# Side-chain substitutions in a minibinder against a peptidase C51 domain

The target was a peptidase C51 domain-containing protein, possibly a single domain of it, with the sequence: MVNAPTGPMLATTRLTCQHTTWMGDARTWPSSARSAGGWTVSSQPRVPSIIVIQPGYQGCGATGHVAVVERINGDGSVYTSNWNYEFNGKGGLYTTSYGNFNTGSGVSFIWK

The starting design was a helical minibinder of 63 residues: DERDLREARELYRRVVEKTDNEAIRQFFQIMLTLVQKTSSPKSRKDMVATLREEYDRVEAANQ

Computed backbone of the complex, before any changes:
Amino acid sequence: MVNAPTGPMLATTRLTCQHTTWMGDARTWPSSARSAGGWTVSSQPRVPSIIVIQPGYQGCGATGHVAVVERINGDGSVYTSNWNYEFNGKGGLYTTSYGNFNTGSGVSFIWK
Amino acid sequence: DERDLREARELYRRVVEKTDNEAIRQFFQIMLTLVQKTSSPKSRKDMVATLREEYDRVEAANQ
């Protein structure tokens, strides 16, 4: 272990994962919810809840996708409200749009 | 209760004024939507408490 030449020796060693925030990429939200406590993370849909879709599933990019589940459809898919997401040429940057996603692989639901 | 919804909206407004970070803005937008859709007063209050804690972190980072 190398001694610091000046200042408090411990200041630099405590910066690490201590500042965990729930405000990273969508793909990390299930892990963040588990760490925060008081939130349920489940593979089963619920209304209302946050849906998280992992990269590579349902056309989602490298950061994943989050939205709010508005209802569970009769076929088991979920109808969602989305921020900055385009469905059939509607929605997009800085707008809310609505669309369906499937449950299953790569999908988690978060609620309190 | 409208008080919790009002606070969630205000926290979102303040965040947008403080940062252009899309991940941060997304968190507050999604949580505001969730608060709007939640009928349980206890759950809404707890969600708003989470928003408040995260807002304080954004403020501290901008100091």

The site was a largely hydrophobic surface formed by the target's Trp22, Met23, Trp29, Trp39, Ile50, Val66 and Val68, bordered by Asp25, Glu70, Trp83 and Lys112. The binder laid its second helix across this surface, with Phe27, Ile30, Met31 and Leu34 facing the target, while its third helix reached target Met23 and Lys112.

All structures and effects on binding described here came from computational prediction, and none was measured in a laboratory. Each mutant was made from, and compared with, the best design so far, termed the working design. Substitutions always refer to the binder.

## 1. Positions 37 and 43

Lys37→Arg with Ser43→Val was predicted to strengthen binding. On helix 2, arginine preserved the lysine's salt bridge to target Glu70 and its contact with target Pro48. On helix 3, valine rested against target Lys112, which serine had only grazed. Added nonpolar contact with the lysine's aliphatic chain may have helped, although the two effects were not separated. Both substitutions entered the working design.

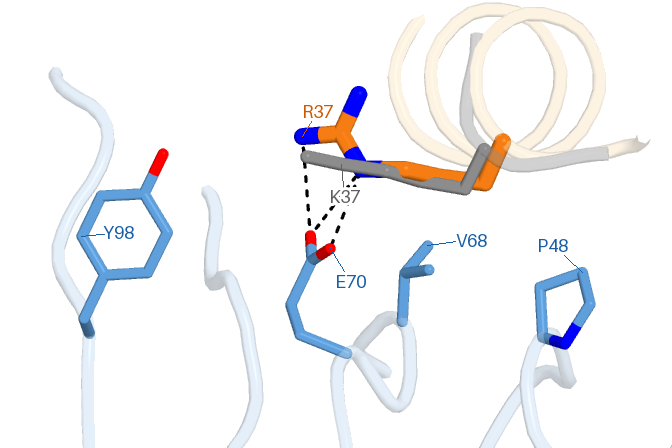
Lys37→Arg beside target Pro48 and Glu70, with the old side chain in gray, the new one in orange and target residues in blue. Throughout, dashed lines are the polar contacts of just the one model drawn; the text goes by what most predictions agree on, which may be fewer bonds.

## 2. Positions 24, 46 and 62

Combining Ile24→Thr, Asp46→Phe and Asn62→Glu was predicted to be severely damaging, and no reliable binding mode emerged. Ile24 had lain against target Met23 and Asp46 against target Lys112, whereas Asn62 had no regular partner. Lost hydrophobic surface at 24 or lost charge complementarity at 46 could account for the result. The mutant was discarded.

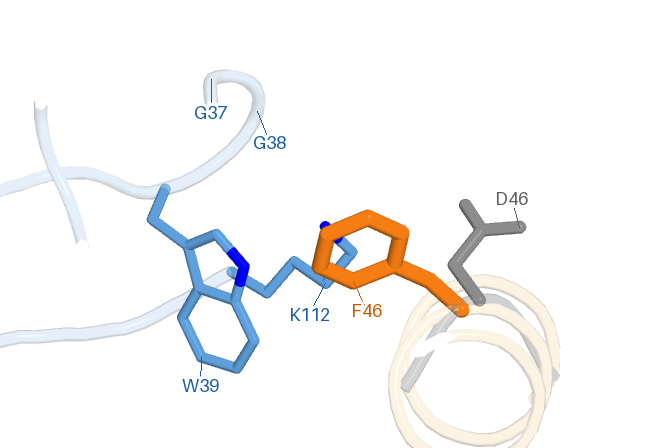
Asp46→Phe near target Trp39 and Lys112, with the mutant superimposed on the working design's pose.

## 3. Positions 22 and 57

Glu22→Gln and Arg57→Pro were predicted to be tolerated. Unlike the glutamate, Gln22 hydrogen-bonded to target Asn84 and Tyr94. Proline, which usually disturbs helices, exchanged the arginine's faint contacts with target His19 and Thr20 for one with target Arg14. The effects may have been small or may have cancelled, and neither substitution was kept.

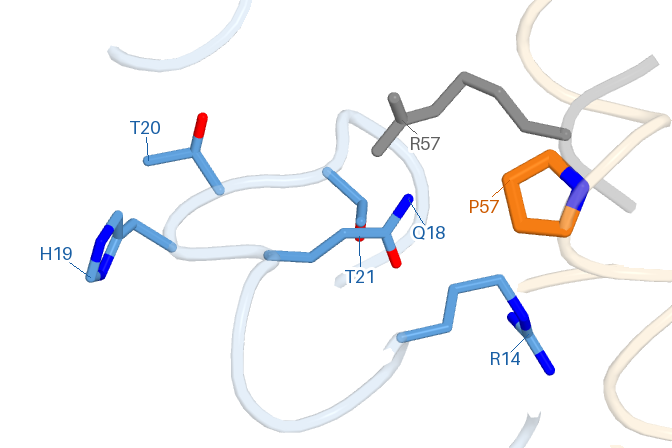
Arg57→Pro near target Arg14, His19 and Thr20.

## 4. Positions 21, 30 and 37

Asn21→Leu, Ile30→Leu and Arg37→Lys together gave a large predicted loss, with no dependable model of the complex, and were rejected. Ile30 had sat among target Trp29, Ile50, Val66, Ala67 and Val68, where leucine's different branching might fit poorly. Lysine had already served at 37 in the starting design, making it a less likely cause. Loop residue Asn21 had no lasting target contact, but replacing it could have affected the fold.

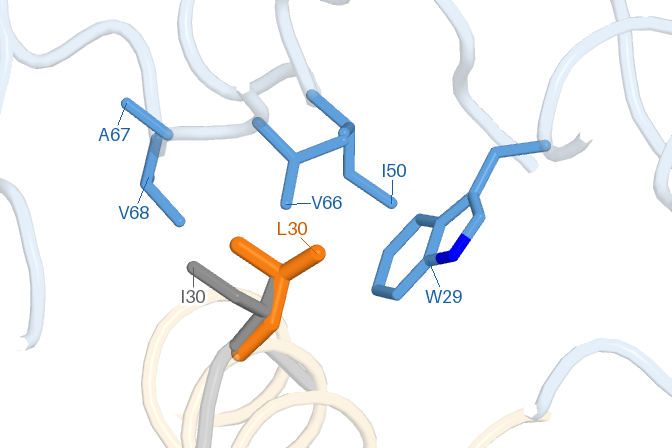
Ile30→Leu among target Trp29, Ile50, Val66, Ala67 and Val68, with the mutant overlaid on the working design's pose.

## 5. Positions 22 and 24

Predicted binding was essentially unchanged by Glu22→Asp and Ile24→Val. Aspartate gained a hydrogen bond to target Tyr94, and valine maintained the contact with target Met23, suggesting that a smaller hydrophobic residue sufficed at 24. The working design stayed as it was.

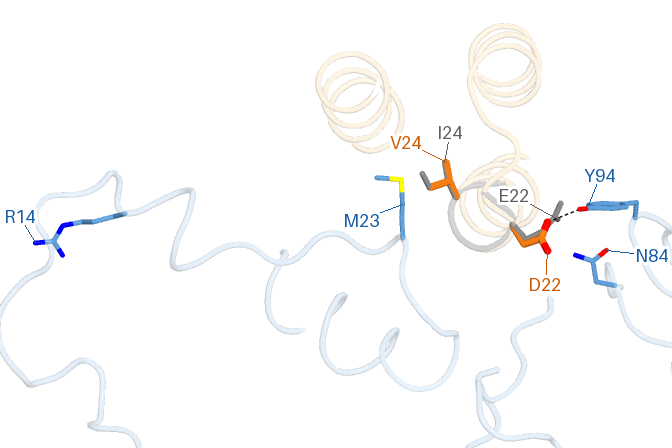
Ile24→Val and Glu22→Asp with target Met23, Asn84 and Tyr94.

## 6. Position 29

Gln29→His, tested alone, was predicted to be neutral and was not adopted. Both side chains lay against target Trp83, so an imidazole ring apparently offered this indole little that the amide did not.

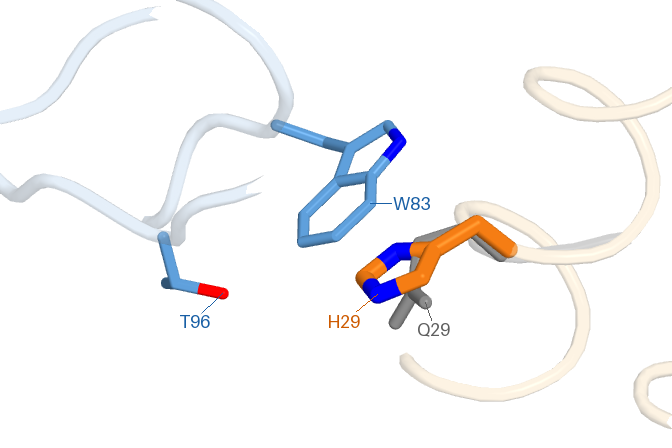
Gln29→His beside target Trp83 and Thr96.

## 7. Positions 22, 37 and 46

The mutant carrying Glu22→Ile, Arg37→His and Asp46→Ile was predicted to bind far worse and could not be placed on the target with confidence. Histidine, shorter than arginine and mostly uncharged, would be unlikely to sustain the salt bridge to target Glu70. Ile46 also removed the acid beside target Lys112. Either seemed a likelier cause than the change at 22, which had lacked a stable partner. None was retained.

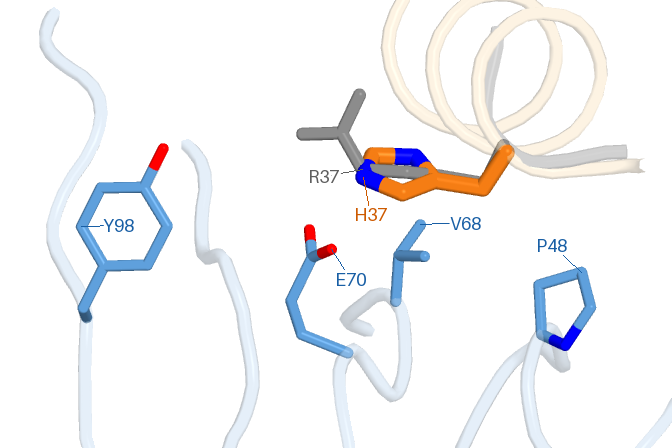
Arg37→His near target Pro48 and Glu70, with the mutant aligned to the working design's pose.

## 8. Positions 25, 47 and 58

Arg25→Tyr, Met47→Phe and Val58→Ile produced no clear predicted gain or loss. Tyr25 newly reached target Phe87, and Phe47 added target Trp39 to the existing Lys112 contact. However, the binder shifted: position 58 left target Met23, and Met31, Leu34 and Val43 lost contact with target Trp22, Pro48 and Lys112, respectively, although Leu34 gained target Val68. The new packing seemed merely to replace the old, and the mutant was set aside.

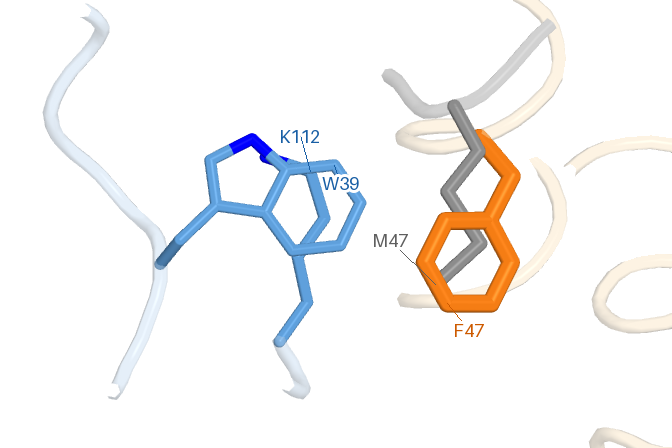
Met47→Phe beside target Trp39 and Lys112.

## 9. Positions 29 and 31

Gln29→Leu with Met31→Leu was predicted to be tolerated. Leu29 still met target Trp83. Leu31 only brushed target Trp39, whereas the longer methionine had engaged target Trp22, Trp39 and Ile50. Binder Leu34 traded target Trp39 for Val68, and binder Arg57 reached target Thr21, which perhaps compensated. The pair was not carried forward.

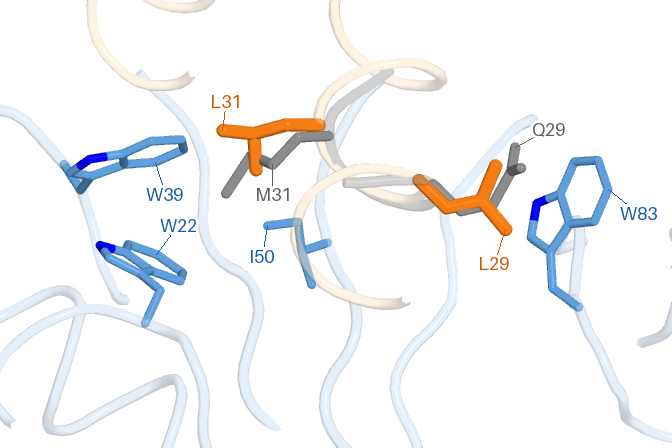
Gln29→Leu and Met31→Leu with target Trp22, Trp39, Ile50 and Trp83.

## 10. Position 62

Asn62→Gln left predicted binding about the same. Neither amide, near the end of helix 3, touched the target consistently, and asparagine was retained.

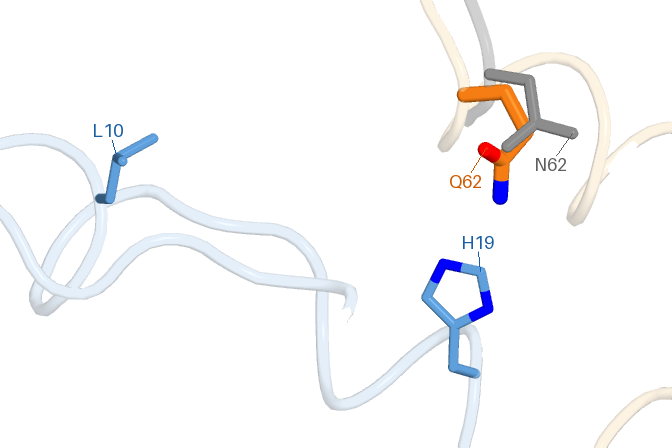
Asn62→Gln with target Leu10 and His19.

## 11. Position 23

Ala23→Asn was predicted to be advantageous. Near the start of helix 2, asparagine kept the alanine's contact with target Gly24 and added a hydrogen bond to target Asp25. Because this substitution stood alone, the gain could be assigned to it, most plausibly through the amide donating to a partner that a methyl group could not satisfy. Asn23 joined the working design.

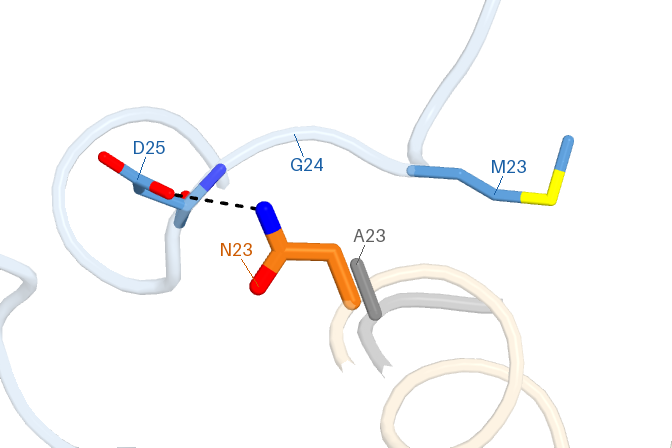
Ala23→Asn beside target Met23, Gly24 and Asp25.

## 12. Positions 29 and 39

Gln29→His with Ser39→Arg was predicted to make little difference. Histidine again took the glutamine's place against target Trp83, while binder loop position 39 formed no persistent target contact with either side chain. Neither was taken up.

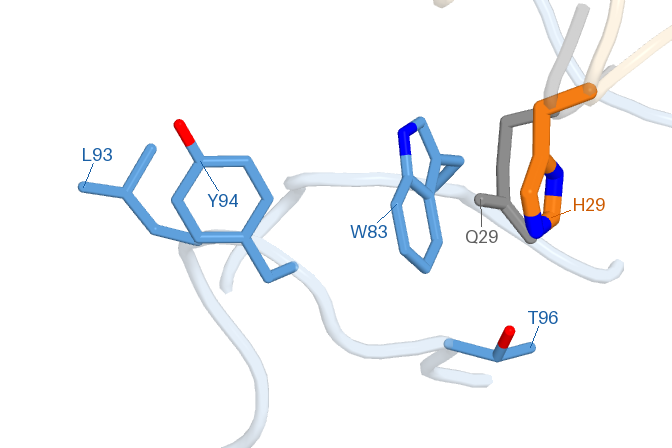
Gln29→His near target Trp83, Leu93, Tyr94 and Thr96.

## 13. Positions 12, 31 and 57

Tyr12→Phe, Met31→Phe and Arg57→Leu were together predicted to be tolerated. Phe31 preserved the methionine's contacts and added target Trp29, indicating room for a ring among the tryptophans. On helix 1, Phe12 settled against target Trp83, where tyrosine had only skimmed target Leu93. Leu57 gave up a marginal contact with target Thr21. The extra packing brought no evident advantage, and the working design stood.

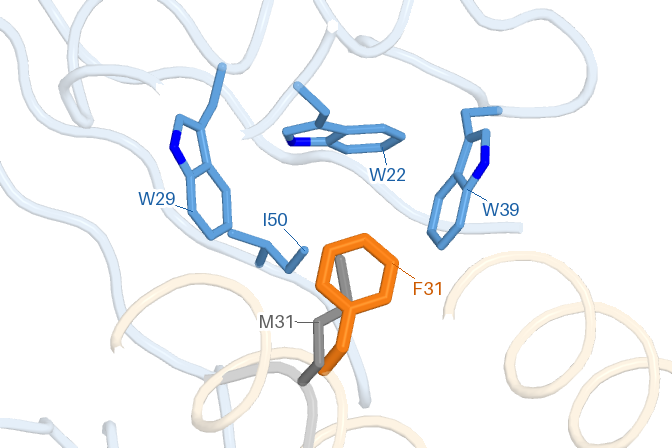
Met31→Phe among target Trp22, Trp29, Trp39 and Ile50.

## 14. Positions 29, 47 and 54

A predicted gain followed from Gln29→His, Met47→Ile and Glu54→Gly. His29 remained against target Trp83, and position 47 switched from target Lys112 to Trp39. Gly54 lost the glutamate's hydrogen bond to target Thr21 and most of its contact with target Met23. Since His29 had twice made no difference, the helix 3 changes were the likelier source, perhaps through better hydrophobic fit at 47 or removal of a charge beside Met23. All three were carried forward.

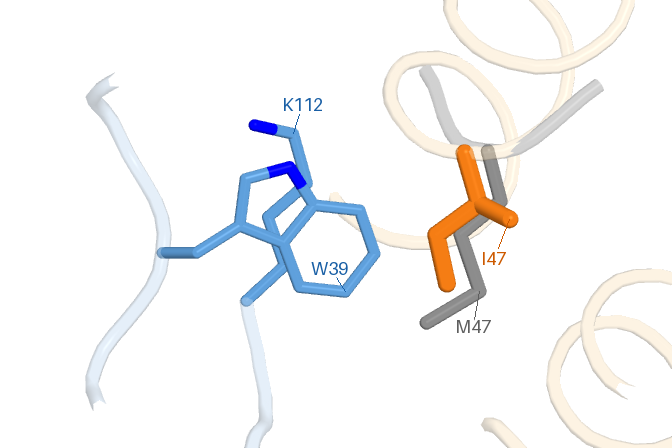
Met47→Ile beside target Trp39 and Lys112.

## 15. Positions 21 and 29

Asn21→His and His29→Val were predicted to be neutral, and were not kept. Position 21 remained clear of the target, although neighbouring binder Glu22 gained a hydrogen bond to target Asn84. Valine, like glutamine, histidine and leucine before it, contacted target Trp83, marking 29 as a permissive position.

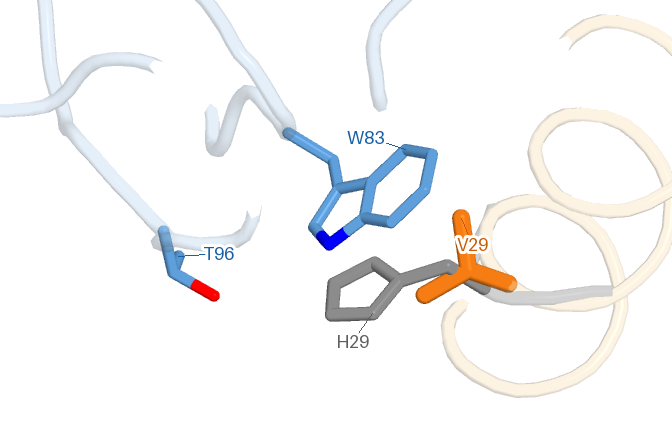
His29→Val beside target Trp83 and Thr96.

## 16. Positions 33, 37 and 38

Thr33→Asp, Arg37→Gln and Thr38→Ser were predicted to weaken binding greatly, leaving no credible bound arrangement. Thr33 had covered target Val68, a poor neighbour for a carboxylate, and neutral glutamine could not replace the salt bridge to target Glu70. Together these changes may have turned attraction to that acid into repulsion. Thr38 had only grazed target Pro48. The mutant was abandoned.

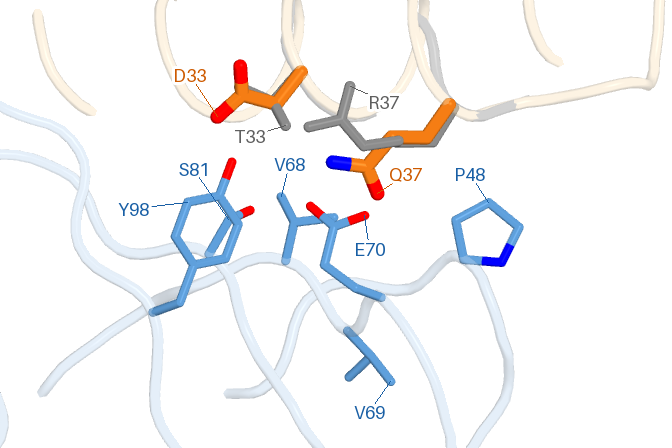
Arg37→Gln and Thr33→Asp near target Pro48, Val68 and Glu70, with the mutant superimposed on the working design's pose.

## 17. Positions 12 and 22

With Tyr12→Thr and Glu22→Val, the design was predicted to bind better. Threonine relinquished the tyrosine's slight contact with target Trp83, while valine lightly touched target Tyr94 as well as Asn84, which glutamate had already brushed. These small differences did not explain the gain. Both substitutions were incorporated into the working design.

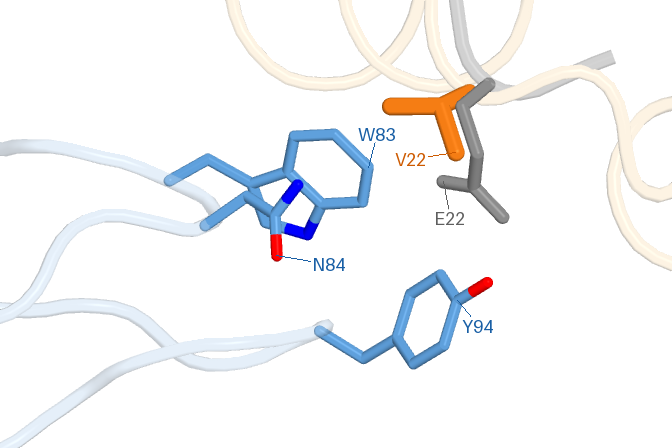
Glu22→Val near target Trp83, Asn84 and Tyr94.

## 18. Positions 47 and 50

Ile47→Trp with Thr50→Ser was predicted to be strongly damaging. Trp47 touched target Trp39 and Lys112, whereas Ile47 had now been modelled against Lys112 alone. Ser50 lost the threonine's packing against target Trp22 and Trp39. Binder Met31, Leu34 and Asp46 also parted from target Ile50, Trp39 and Lys112, respectively, despite new contacts with target Val68 and Thr20. As phenylalanine had been accommodated at 47, the still larger indole, the missing methyl group at 50, or both may have been responsible. Neither was kept.

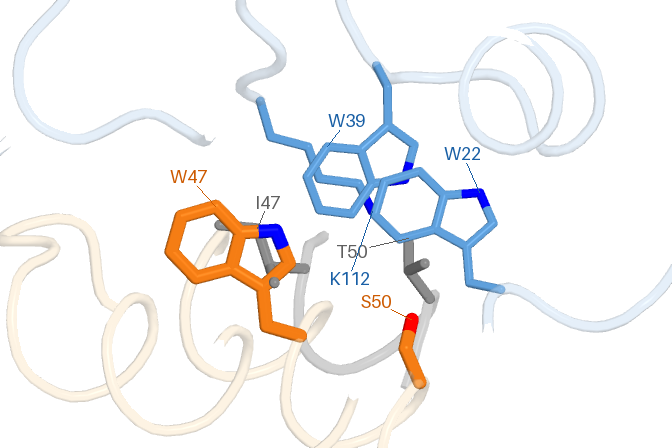
Ile47→Trp and Thr50→Ser with target Trp22, Trp39 and Lys112.

## 19. Positions 26, 27 and 30

Gln26→Glu, Phe27→Ile and Ile30→Val led to a large predicted loss. Glu26 left target Val66 for Trp83 and a hydrogen bond to target His65. Ile27 no longer reached target Trp22, while Val30 kept the isoleucine's partners with one carbon fewer. Binder Asn23 and Ile47 also lost their packing against target Gly24 and Lys112, respectively. Underfilling of the hydrophobic centre was a plausible cause, though the added charge could have contributed. The mutant was rejected.

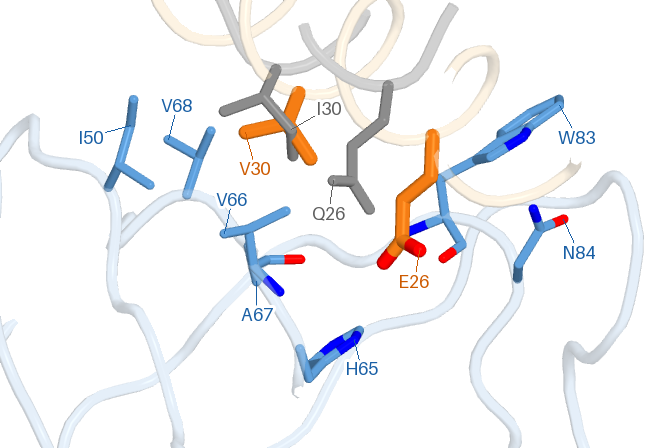
Ile30→Val and Gln26→Glu near target Ile50, His65, Val66 and Trp83.

## The resulting design

The best design overall was mutant 17, with the sequence: DERDLREARELTRRVVEKTDNVNIRQFFHIMLTLVQRTSSPKVRKDIVATLREGYDRVEAANQ

It carried Tyr12→Thr, Glu22→Val, Ala23→Asn, Gln29→His, Lys37→Arg, Ser43→Val, Met47→Ile and Glu54→Gly. It was predicted to bind far better than the starting design, and its interface was modelled with confidence.

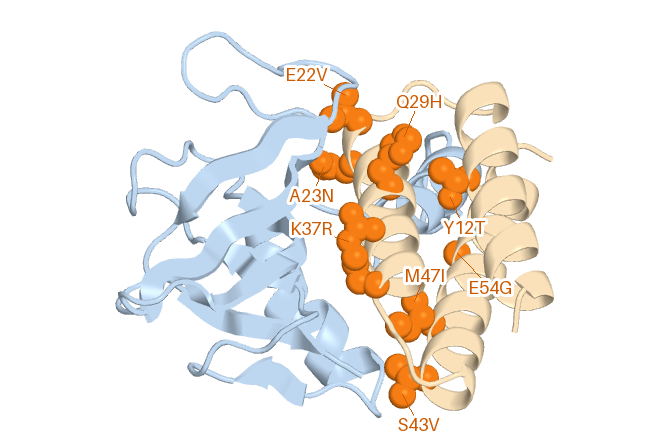
The final complex, with the target in pale blue, the binder in pale orange and side chains differing from the start as orange spheres.

## What the target asks of a binder

The predictions favoured a well-filled hydrophobic face on helix 2: Phe27 against target Trp22, Met23 and Trp29; Ile30 against target Trp29, Ile50, Val66 and Ala67; and Leu34 against target Trp39, Pro48 and Ile50. Position 31 accepted methionine, leucine or phenylalanine, and position 24 isoleucine or valine. Polar partners flanked this face, with a hydrogen-bonding Asn23 for target Asp25 and a long cationic residue at 37 for target Glu70. On helix 3, the favoured arrangement placed Val43, Asp46 and Ile47 around target Lys112, and Thr50 against target Trp22 and Trp39.

Positions 22, 29 and 57 were permissive, and extra peripheral contacts did not reliably improve predicted binding. The predictions argued against shrinking or reshaping residues 27 and 30, placing acids at 26 or 33, removing the charges at 37 or 46, and pairing tryptophan at 47 with serine at 50. Each of these cautions rested on combined substitutions, so no single change was shown to be damaging on its own.